Client: The target is a GrpB family protein from an unclassified Rhizobacter.

Target sequence: MPDTVDLVDYDARWPALFKAEQQAIRAALGPEIEACIVHIGSTAVPGLPAKPIIDILLIAPVTAQWPSFIEPLEGLGYAFWPDNPRRDRMFFVKGMPPYGSGRTHHVHVRVPADAQAELRFRDQLRAHPELAAQYVDVKRALAARYRDDREAYTEGKSRFIRELLAAACVDGA

Starting binder: VRRRRRRRRNLSRIDRFFEYRYRAHPDAFEAWREEHNMSEEEFFEYWRELLERDGLFDDYYDDFDDF

A model of the two together, with the target as the first chain:
């Protein structure tokens, strides 16, 4: 079954929307919680078309503290996904009914080691607009070819990302 | 077969996620449903279709799904 989720052109308001949410999350968690709150995903790359959802990486090294994130984030309107089969992370989504009409923000809770590949990919796309443009073309080609096969779409996307990160490491870019 | 198992698994996740949220905030969900003039059946179908169409649980498991 094909999805109808739309990519939109880059919106210059996305950095400010992230910043506002970062401040709200920091205030809700308090200063004692050891965590970094960073913008990730396609909306974190200027000029990159994206689904208009602000993805937020909550990098928190003390996993024993993670359950304490639930109540403060739910207080900001996030819904925690308690049945996530990936036990190495937490996932929260904001904007769905009854509080809105669709997803506006995601929070992904990860330990520092698990966050590195996403941060490196974001930084490569930020530093190299030509790679960001190539990535958009790759996504469009994969979506057209595999519109009824999400696993093949995801695998092709992941292959490009892994190859990009491997080349960047060798070149020292 | 594999695609049918994934879709069936995702519908179960969708229903459990909705039940978790509804149980925590039933008055807010009922107020939203009434504001949008939906019967209970229409609301559950809207919610299920929204999450299924949106693909929230389809590819979240890849580390780069947010890109």
């Amino acid at each position: 079954m094909p999805d109808t989720v739309d990519l939109v052109d880059y919106d210059a308001r996305w950095p400010a929307l992230f910043k506002a949410e970062q401040q709200a999350i920091r205030a809700a968690l308090g200063p004692e919680i050891e965590a970094c709150i960073v913008h990730i995903g396609s909306t974190a790359v200027p000029g990159l078309p994206a689904k208009p959802i602000i993805d937020i990486l909550l990098i928190a090294p003390v996993t024993a503290q993670w359950p304490s994130f639930i109540e403060p984030l739910e207080g900001l309107g996030y819904a925690f996904w308690p049945d996530n089969p990936r036990r190495d992370r937490m996932f929260f989504v904001k904007g769905m009914p009854p509080y809105g009409s669709g997803r506006t923000h995601h929070v992904h809770v990860r330990v520092p080691a698990d966050a590195q590949a996403e941060l490196r990919f974001r930084d490569q796309l930020r530093a190299h607009p030509e790679l960001a443009a190539q990535y958009v073309d790759v996504k469009r080609a994969l979506a057209a070819r595999y519109r009824d096969d999400r696993e093949a779409y995801t695998e092709g996307k992941s292959r490009f990302i892994r190859e990009l990160l491997a080349a960047a490491c060798v070149d020292g870019a | 077969v594999r695609r049918r198992r994934r879709r069936r698994r995702n519908l179960s996740r969708i229903d459990r996620f909705f039940e978790y949220r509804y149980r925590a905030h039933p008055d807010a969900f009922e107020a939203w449903r009434e504001e949008h003039n939906m019967s209970e059946e229409e609301f559950f179908e809207y919610w299920r279709e929204l999450l299924e169409r949106d693909g929230l649980f389809d590819d979240y498991y890849d580390d780069f799904d947010d890109f």

Consultant: Every structure and binding outcome here is predicted, not measured.

Client: The first variant changes binder Leu51 to Gln, Asp65 to Asn and Phe67 to Glu. On the target, Leu51 rests on Met96, Asp65 grazes Thr154 and Lys157, and Phe67 nestles among Ile40, Phe121 and Tyr135. Could this cost the binder some grip?

Consultant: Yes, the predicted grip loosens, and no reliable pose emerges. Putting a charge in Phe67's largely hydrophobic pocket is a plausible cause, though the substitutions are not separated. The starting design remains our template, the best so far.

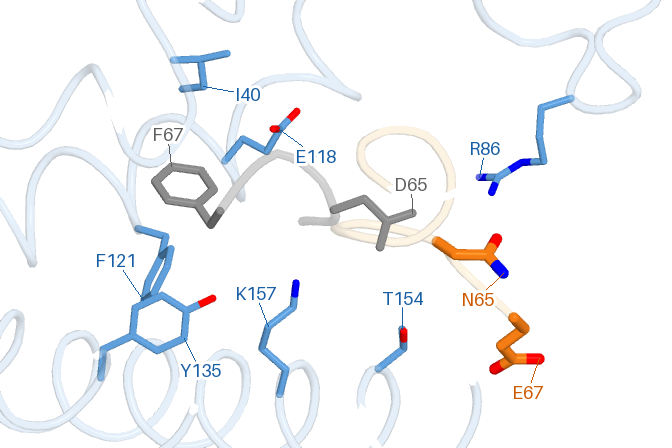
Phe67 to Glu and Asp65 to Asn, overlaid on the earlier pose near target Ile40, Phe121, Tyr135 and Lys157, with old side chains gray, new ones orange and target residues blue. Each close-up shows one of several predicted models, with close polar atoms joined by dashes; the text follows the consensus of the predictions, so the two can differ.

Client: Phe17, in the first helix, lies against target Ala79, Trp81 and Val93, while Asp62 hydrogen-bonds to target Ser158. With Phe17 to Leu and Asp62 to Gln, is binding tightened or loosened?

Consultant: Loosened, by the look of the prediction, so the template stands. Leu17 reaches only Trp81, and Gln62 leans on target Thr154. Leucine may cover that hydrophobic patch too thinly, but the lost hydrogen bond could also matter.

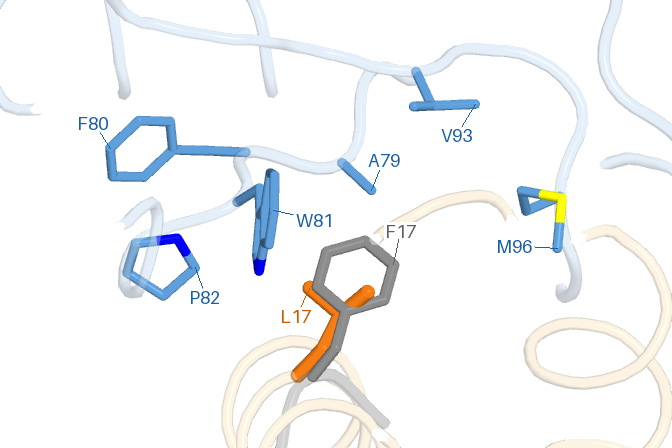
Phe17 to Leu, beside target Ala79, Trp81 and Val93.

Client: Phe29, in the second helix, touches target Pro98, and Asp63, in the tail, forms salt bridges with target Arg86, Arg89 and Arg110. Do Phe29 to Ala and Asp63 to Pro compromise recognition?

Consultant: Yes, predicted recognition is badly compromised, and both are dropped. The model finds no dependable pose. Proline restricts the backbone and lacks an amide hydrogen, so it may distort the tail.

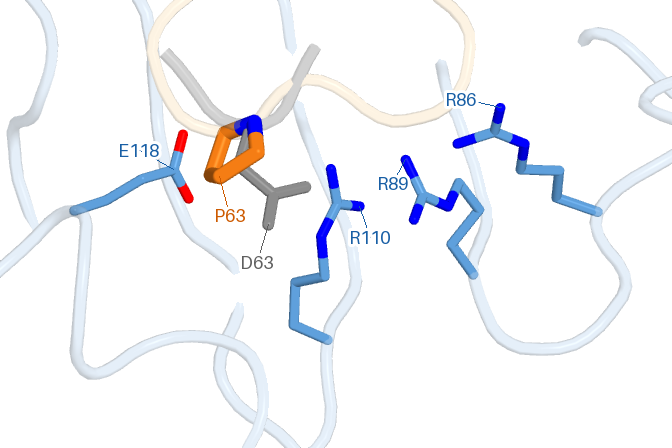
Asp63 to Pro, with target Arg86, Arg89, Arg110 and Glu118.

Client: Arg21 touches target Ala79 and hydrogen-bonds to the backbone of target Pro97. Is the Arg21 to Asn variant a stronger binder?

Consultant: Yes, it is predicted to be stronger and becomes the template. Asn21 keeps Ala79 and bonds to the backbone of target Phe80 instead, while binder Phe43 and Tyr46 settle onto Pro97. The shorter side chain probably lets the helices seat more closely.

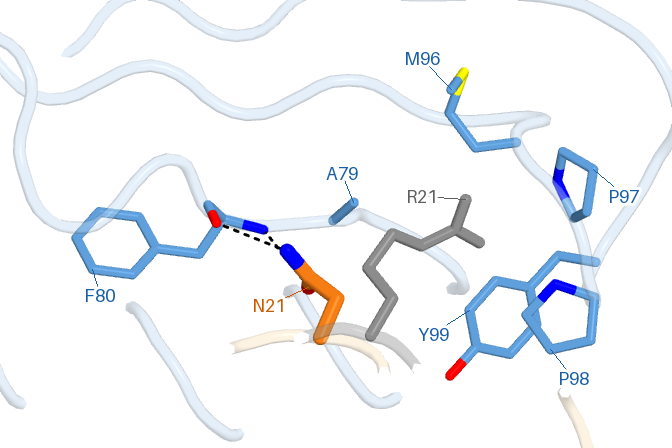
Arg21 to Asn, near target Ala79, Phe80 and Pro97.

Client: Tyr20 now lies on target Phe80 and Pro82. How does Tyr20 to Ile compare with the template in affinity?

Consultant: It matches closely in the prediction and is not adopted. Ile20 keeps only Pro82, and binder Asn21 loses its backbone bond, but binder Trp32 gains one to target Gly100. These shifts may offset each other.

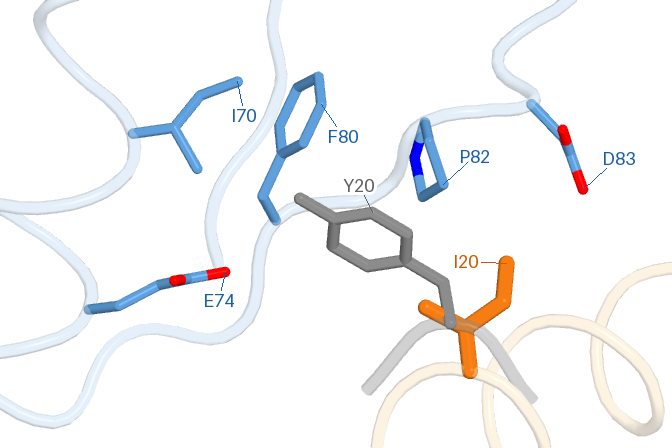
Tyr20 to Ile, beside target Phe80 and Pro82.

Client: Ala28 touches target Pro98, and Phe67 fills its pocket at the tail's tip. Weaker or stronger: the binder with Ala28 to Ser and Phe67 to Asp?

Consultant: Weaker, as modelled, so neither is kept. Ser28 still touches Pro98, but Asp67 leaves the pocket and pairs with target Lys139 and Lys157. Those salt bridges apparently cannot replace a buried ring, although Ser28 may share the blame.

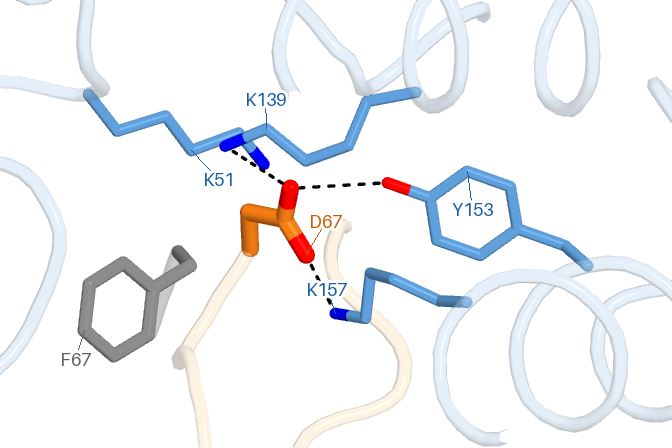
Phe67 to Asp, with the old binder overlaid on the new pose, near target Lys51, Lys139, Tyr153 and Lys157.

Client: Leu51, in the third helix, contacts target Met96, and Asp58 just brushes target Arg150. Could Leu51 to Ser and Asp58 to Glu cost some grip?

Consultant: No, the predicted grip stays as before, as does the template. Ser51 hardly reaches Met96, while Glu58 lies against Arg150 but also near the like-charged target Glu151. Leu51 seems dispensable, unless Glu58 compensates.

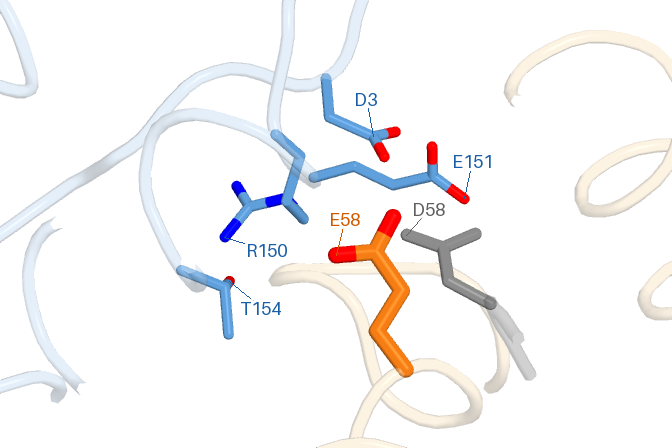
Asp58 to Glu, near target Arg150 and Glu151.

Client: Tyr60, in the tail, rests against target Glu151. With Tyr60 to Leu, is binding tightened or loosened?

Consultant: Seemingly neither, in the model, so Tyr60 stays for now. Leu60 makes no lasting target contact, which suggests the ring contributes little.

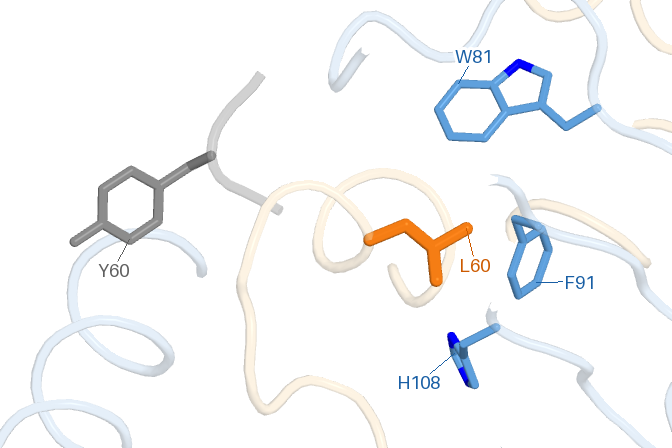
Tyr60 to Leu, with the old binder overlaid on the new pose, near target Trp81, Phe91 and His108.

Client: Ala24 has no regular partner, while Asp63 pairs with the target's arginines and touches its Glu118. Do Ala24 to Arg and Asp63 to Ser compromise recognition?

Consultant: No, predicted recognition improves, and both enter the template. Arg24 forms a salt bridge with target Glu74, and Ser63 hydrogen-bonds to Glu118, replacing an acid that sat beside another acid. Either could be responsible. Asp63's salt bridges prove replaceable here, so proline's backbone is the likelier problem in the earlier variant.

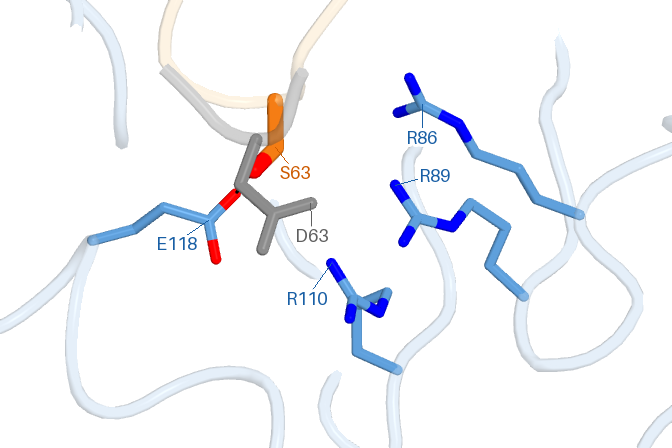
Asp63 to Ser, with target Arg86, Arg89, Arg110 and Glu118.

Client: Tyr60 still touches target Glu151, and Asp65 skims target Thr154 and Lys157. Is the variant with Tyr60 to Asn and Asp65 to Ser a stronger binder?

Consultant: Yes, stronger by prediction, and it is the new template. Asn60 hydrogen-bonds to Glu151's backbone and touches Thr154, while Ser65's backbone bonds to Lys157. Small polar residues may fit this target helix better, though their shares are unknown.

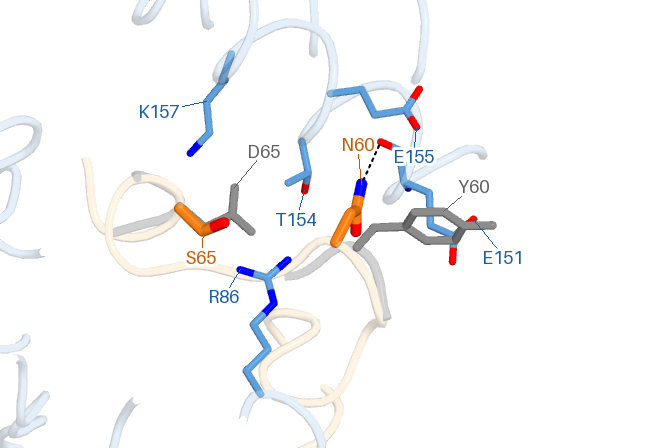
Tyr60 to Asn and Asp65 to Ser, beside target Glu151, Thr154 and Lys157.

Client: Tyr61 only grazes target Arg86 and His106. How does Tyr61 to Arg compare in affinity?

Consultant: Its computed affinity is close to the template's, and it is set aside. Arg61 bonds to Arg86 through its backbone, while binder Asp59 loses such a bond, so the change looks like an even trade.

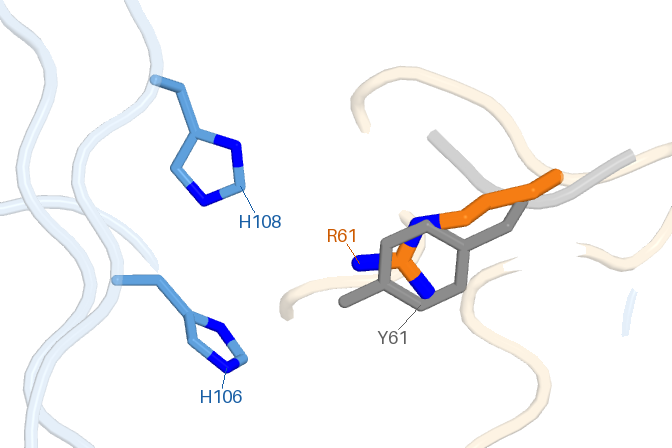
Tyr61 to Arg, near target His106 and His108.

Client: On the target, Tyr20 contacts Phe80 and Pro82, Trp47 contacts Met96 and hydrogen-bonds to Pro97's backbone, and Leu51 touches Met96. Weaker or stronger: Tyr20 to Trp, Trp47 to Leu and Leu51 to Phe together?

Consultant: Much weaker, the prediction says, and none is kept. Trp20 and Phe51 retain their partners, while Leu47 only touches Pro97. The contacts do not readily explain so large a drop; the bulkier rings may disturb how the helices sit.

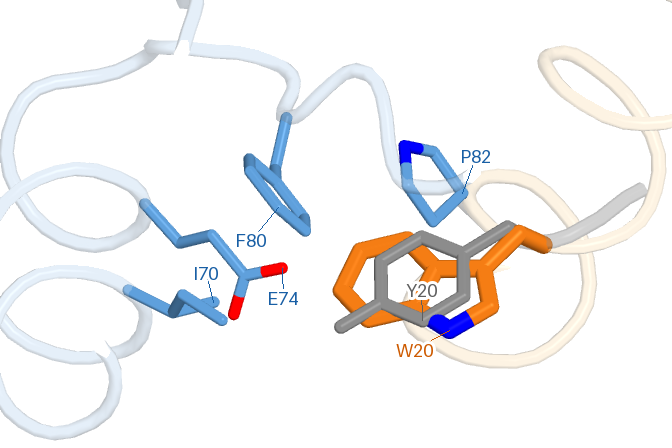
Tyr20 to Trp, beside target Phe80 and Pro82.

Client: Phe29 sits on target Pro98, and Asn60 bonds to target Glu151's backbone. Could Phe29 to Ala and Asn60 to Asp cost some grip?

Consultant: No, the modelled grip holds steady, and the template is unchanged. Both new residues make only glancing contact, while binder Tyr61 gains target Phe91 and His108, perhaps compensating. Tolerating Ala29 here casts further suspicion on Pro63 in their earlier pairing.

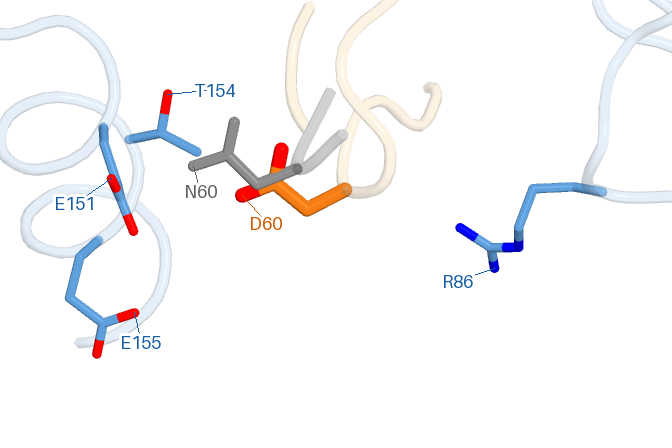
Asn60 to Asp, near target Arg86, Glu151 and Thr154.

Client: Phe44 has no steady target contact, Trp47 lies on target Met96 and Pro97, and Phe64 contacts target Ala117, Glu118, Phe121, Ile161 and Leu165. With Phe44 to Leu, Trp47 to Val and Phe64 to Leu, is binding tightened or loosened?

Consultant: Tightened, going by the prediction, and all are carried forward. Leu44 stays off the target, Val47 scarcely meets Met96, and Leu64 keeps Ala117, Glu118 and Ile161. Binder Arg6 gains a salt bridge to target Asp149. Smaller side chains may let the binder settle differently, but no single substitution can be credited.

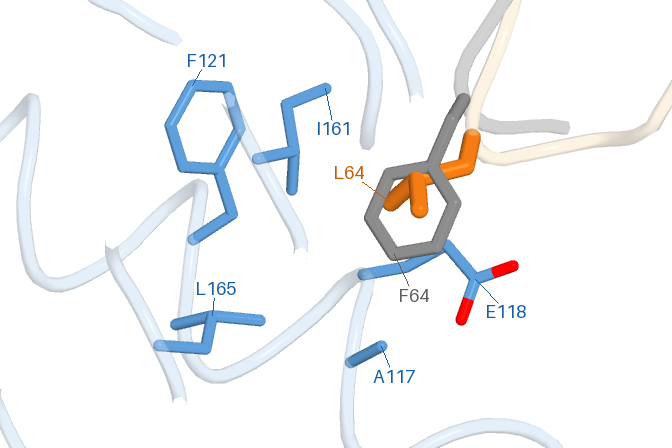
Phe64 to Leu, among target Ala117, Glu118, Phe121, Ile161 and Leu165.

Client: Glu41 has no steady partner. Asp54 pairs with target Lys51 and Arg103 but lies near target Asp6. Do Glu41 to Ala and Asp54 to Ser compromise recognition?

Consultant: No, predicted recognition is essentially unaffected, and the template stays. Ala41 makes no contact, and Ser54 just rests on Arg103. Losing attraction and repulsion together may roughly cancel.

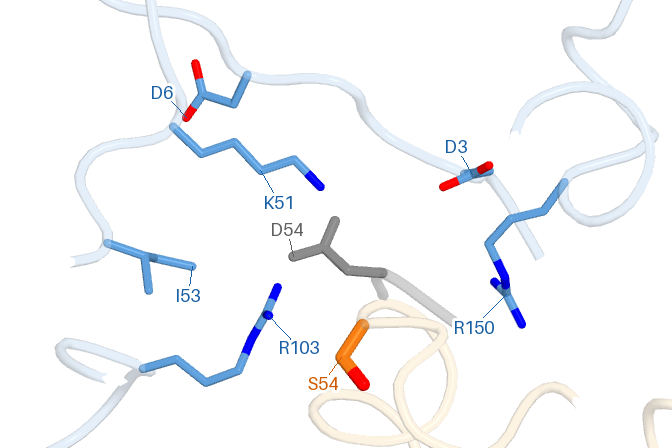
Asp54 to Ser, near target Asp6, Lys51 and Arg103.

Client: Phe18, Glu30 and Glu41 all lack steady target contacts. Is the variant with Phe18 to Gln, Glu30 to Ala and Glu41 to Ala a stronger binder?

Consultant: No, it is predicted to be weaker and is dropped. The new residues stay off the target too, but binder Trp32 loses target Gly100. The effect is presumably indirect; Phe18 might support the binder's own fold.

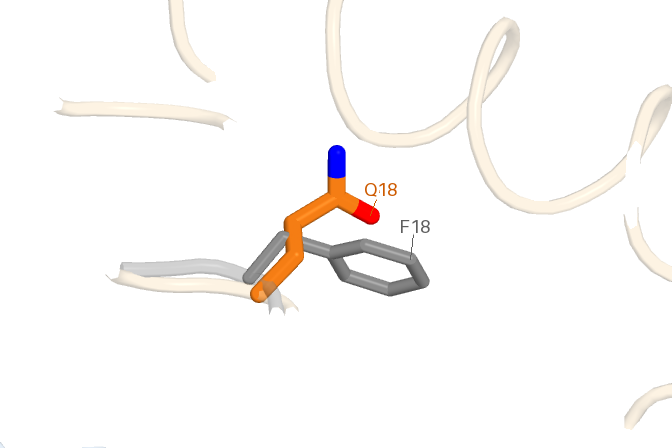
Phe18 to Gln, with no target residue close enough to draw.

Client: His25 brushes target Tyr99, and Glu52's backbone bonds to target Arg150. How does the variant with His25 to Ala and Glu52 to Leu compare in affinity?

Consultant: It is expected to match the template closely and is not adopted. Ala25 has no steady partner, and Leu52 touches target Met1. Both positions appear peripheral.

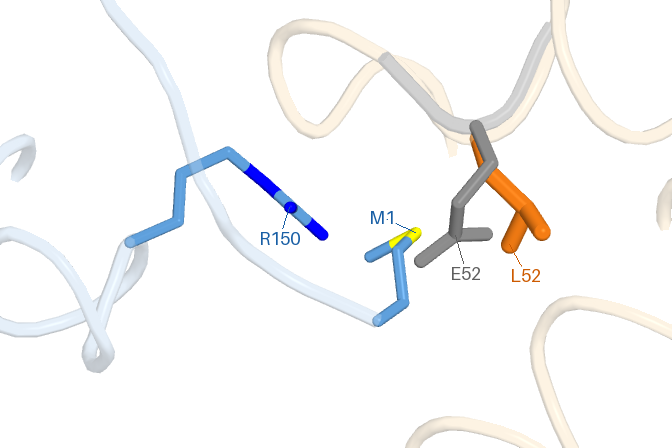
Glu52 to Leu, near target Met1 and Arg150.

Client: Which design is best overall?

Consultant: The template carrying Arg21 to Asn, Ala24 to Arg, Phe44 to Leu, Trp47 to Val, Tyr60 to Asn, Asp63 to Ser, Phe64 to Leu and Asp65 to Ser. It is predicted to bind far better than the starting design, with a confidently modelled interface.

Final binder: VRRRRRRRRNLSRIDRFFEYNYRRHPDAFEAWREEHNMSEEEFLEYVRELLERDGLFDDNYDSLSDF

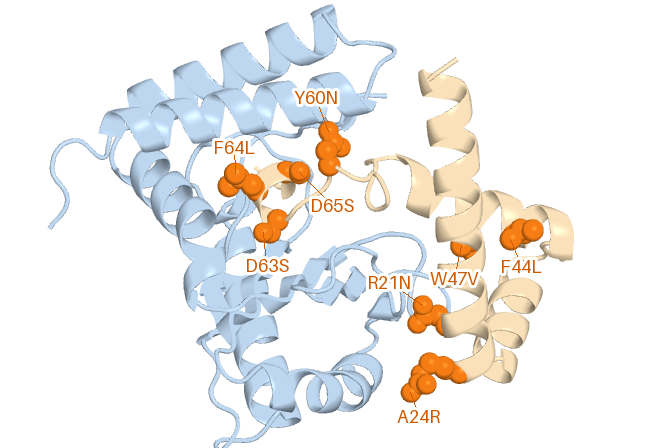
The final complex, with the target pale blue, the binder pale orange and side chains that differ from the start as orange spheres.

Client: What does this target want from a binder?

Consultant: The predictions favor hydrophobic anchors with compact polar residues around them. Binder Phe67 fills the pocket of target Ile40, Phe121 and Tyr135, Phe17 covers target Ala79 and Trp81, and Leu64 suffices against target Ile161. Binder Trp32, Phe43 and Tyr46 gather around target Pro97, though no variant replaces them.

The clearest single gain is binder Asn21, bonding to target Phe80's backbone. Arg24 opposite target Glu74, and Asn60, Ser63 and Ser65 along the tail, are also favored, though each arrives with another substitution.

The predictions argue against an acid at binder position 67, proline at 63, a smaller side chain at 17, and enlarging 20 and 51 together, all on evidence from combined substitutions. They also caution against treating residues away from the interface, such as Phe18, as free to change.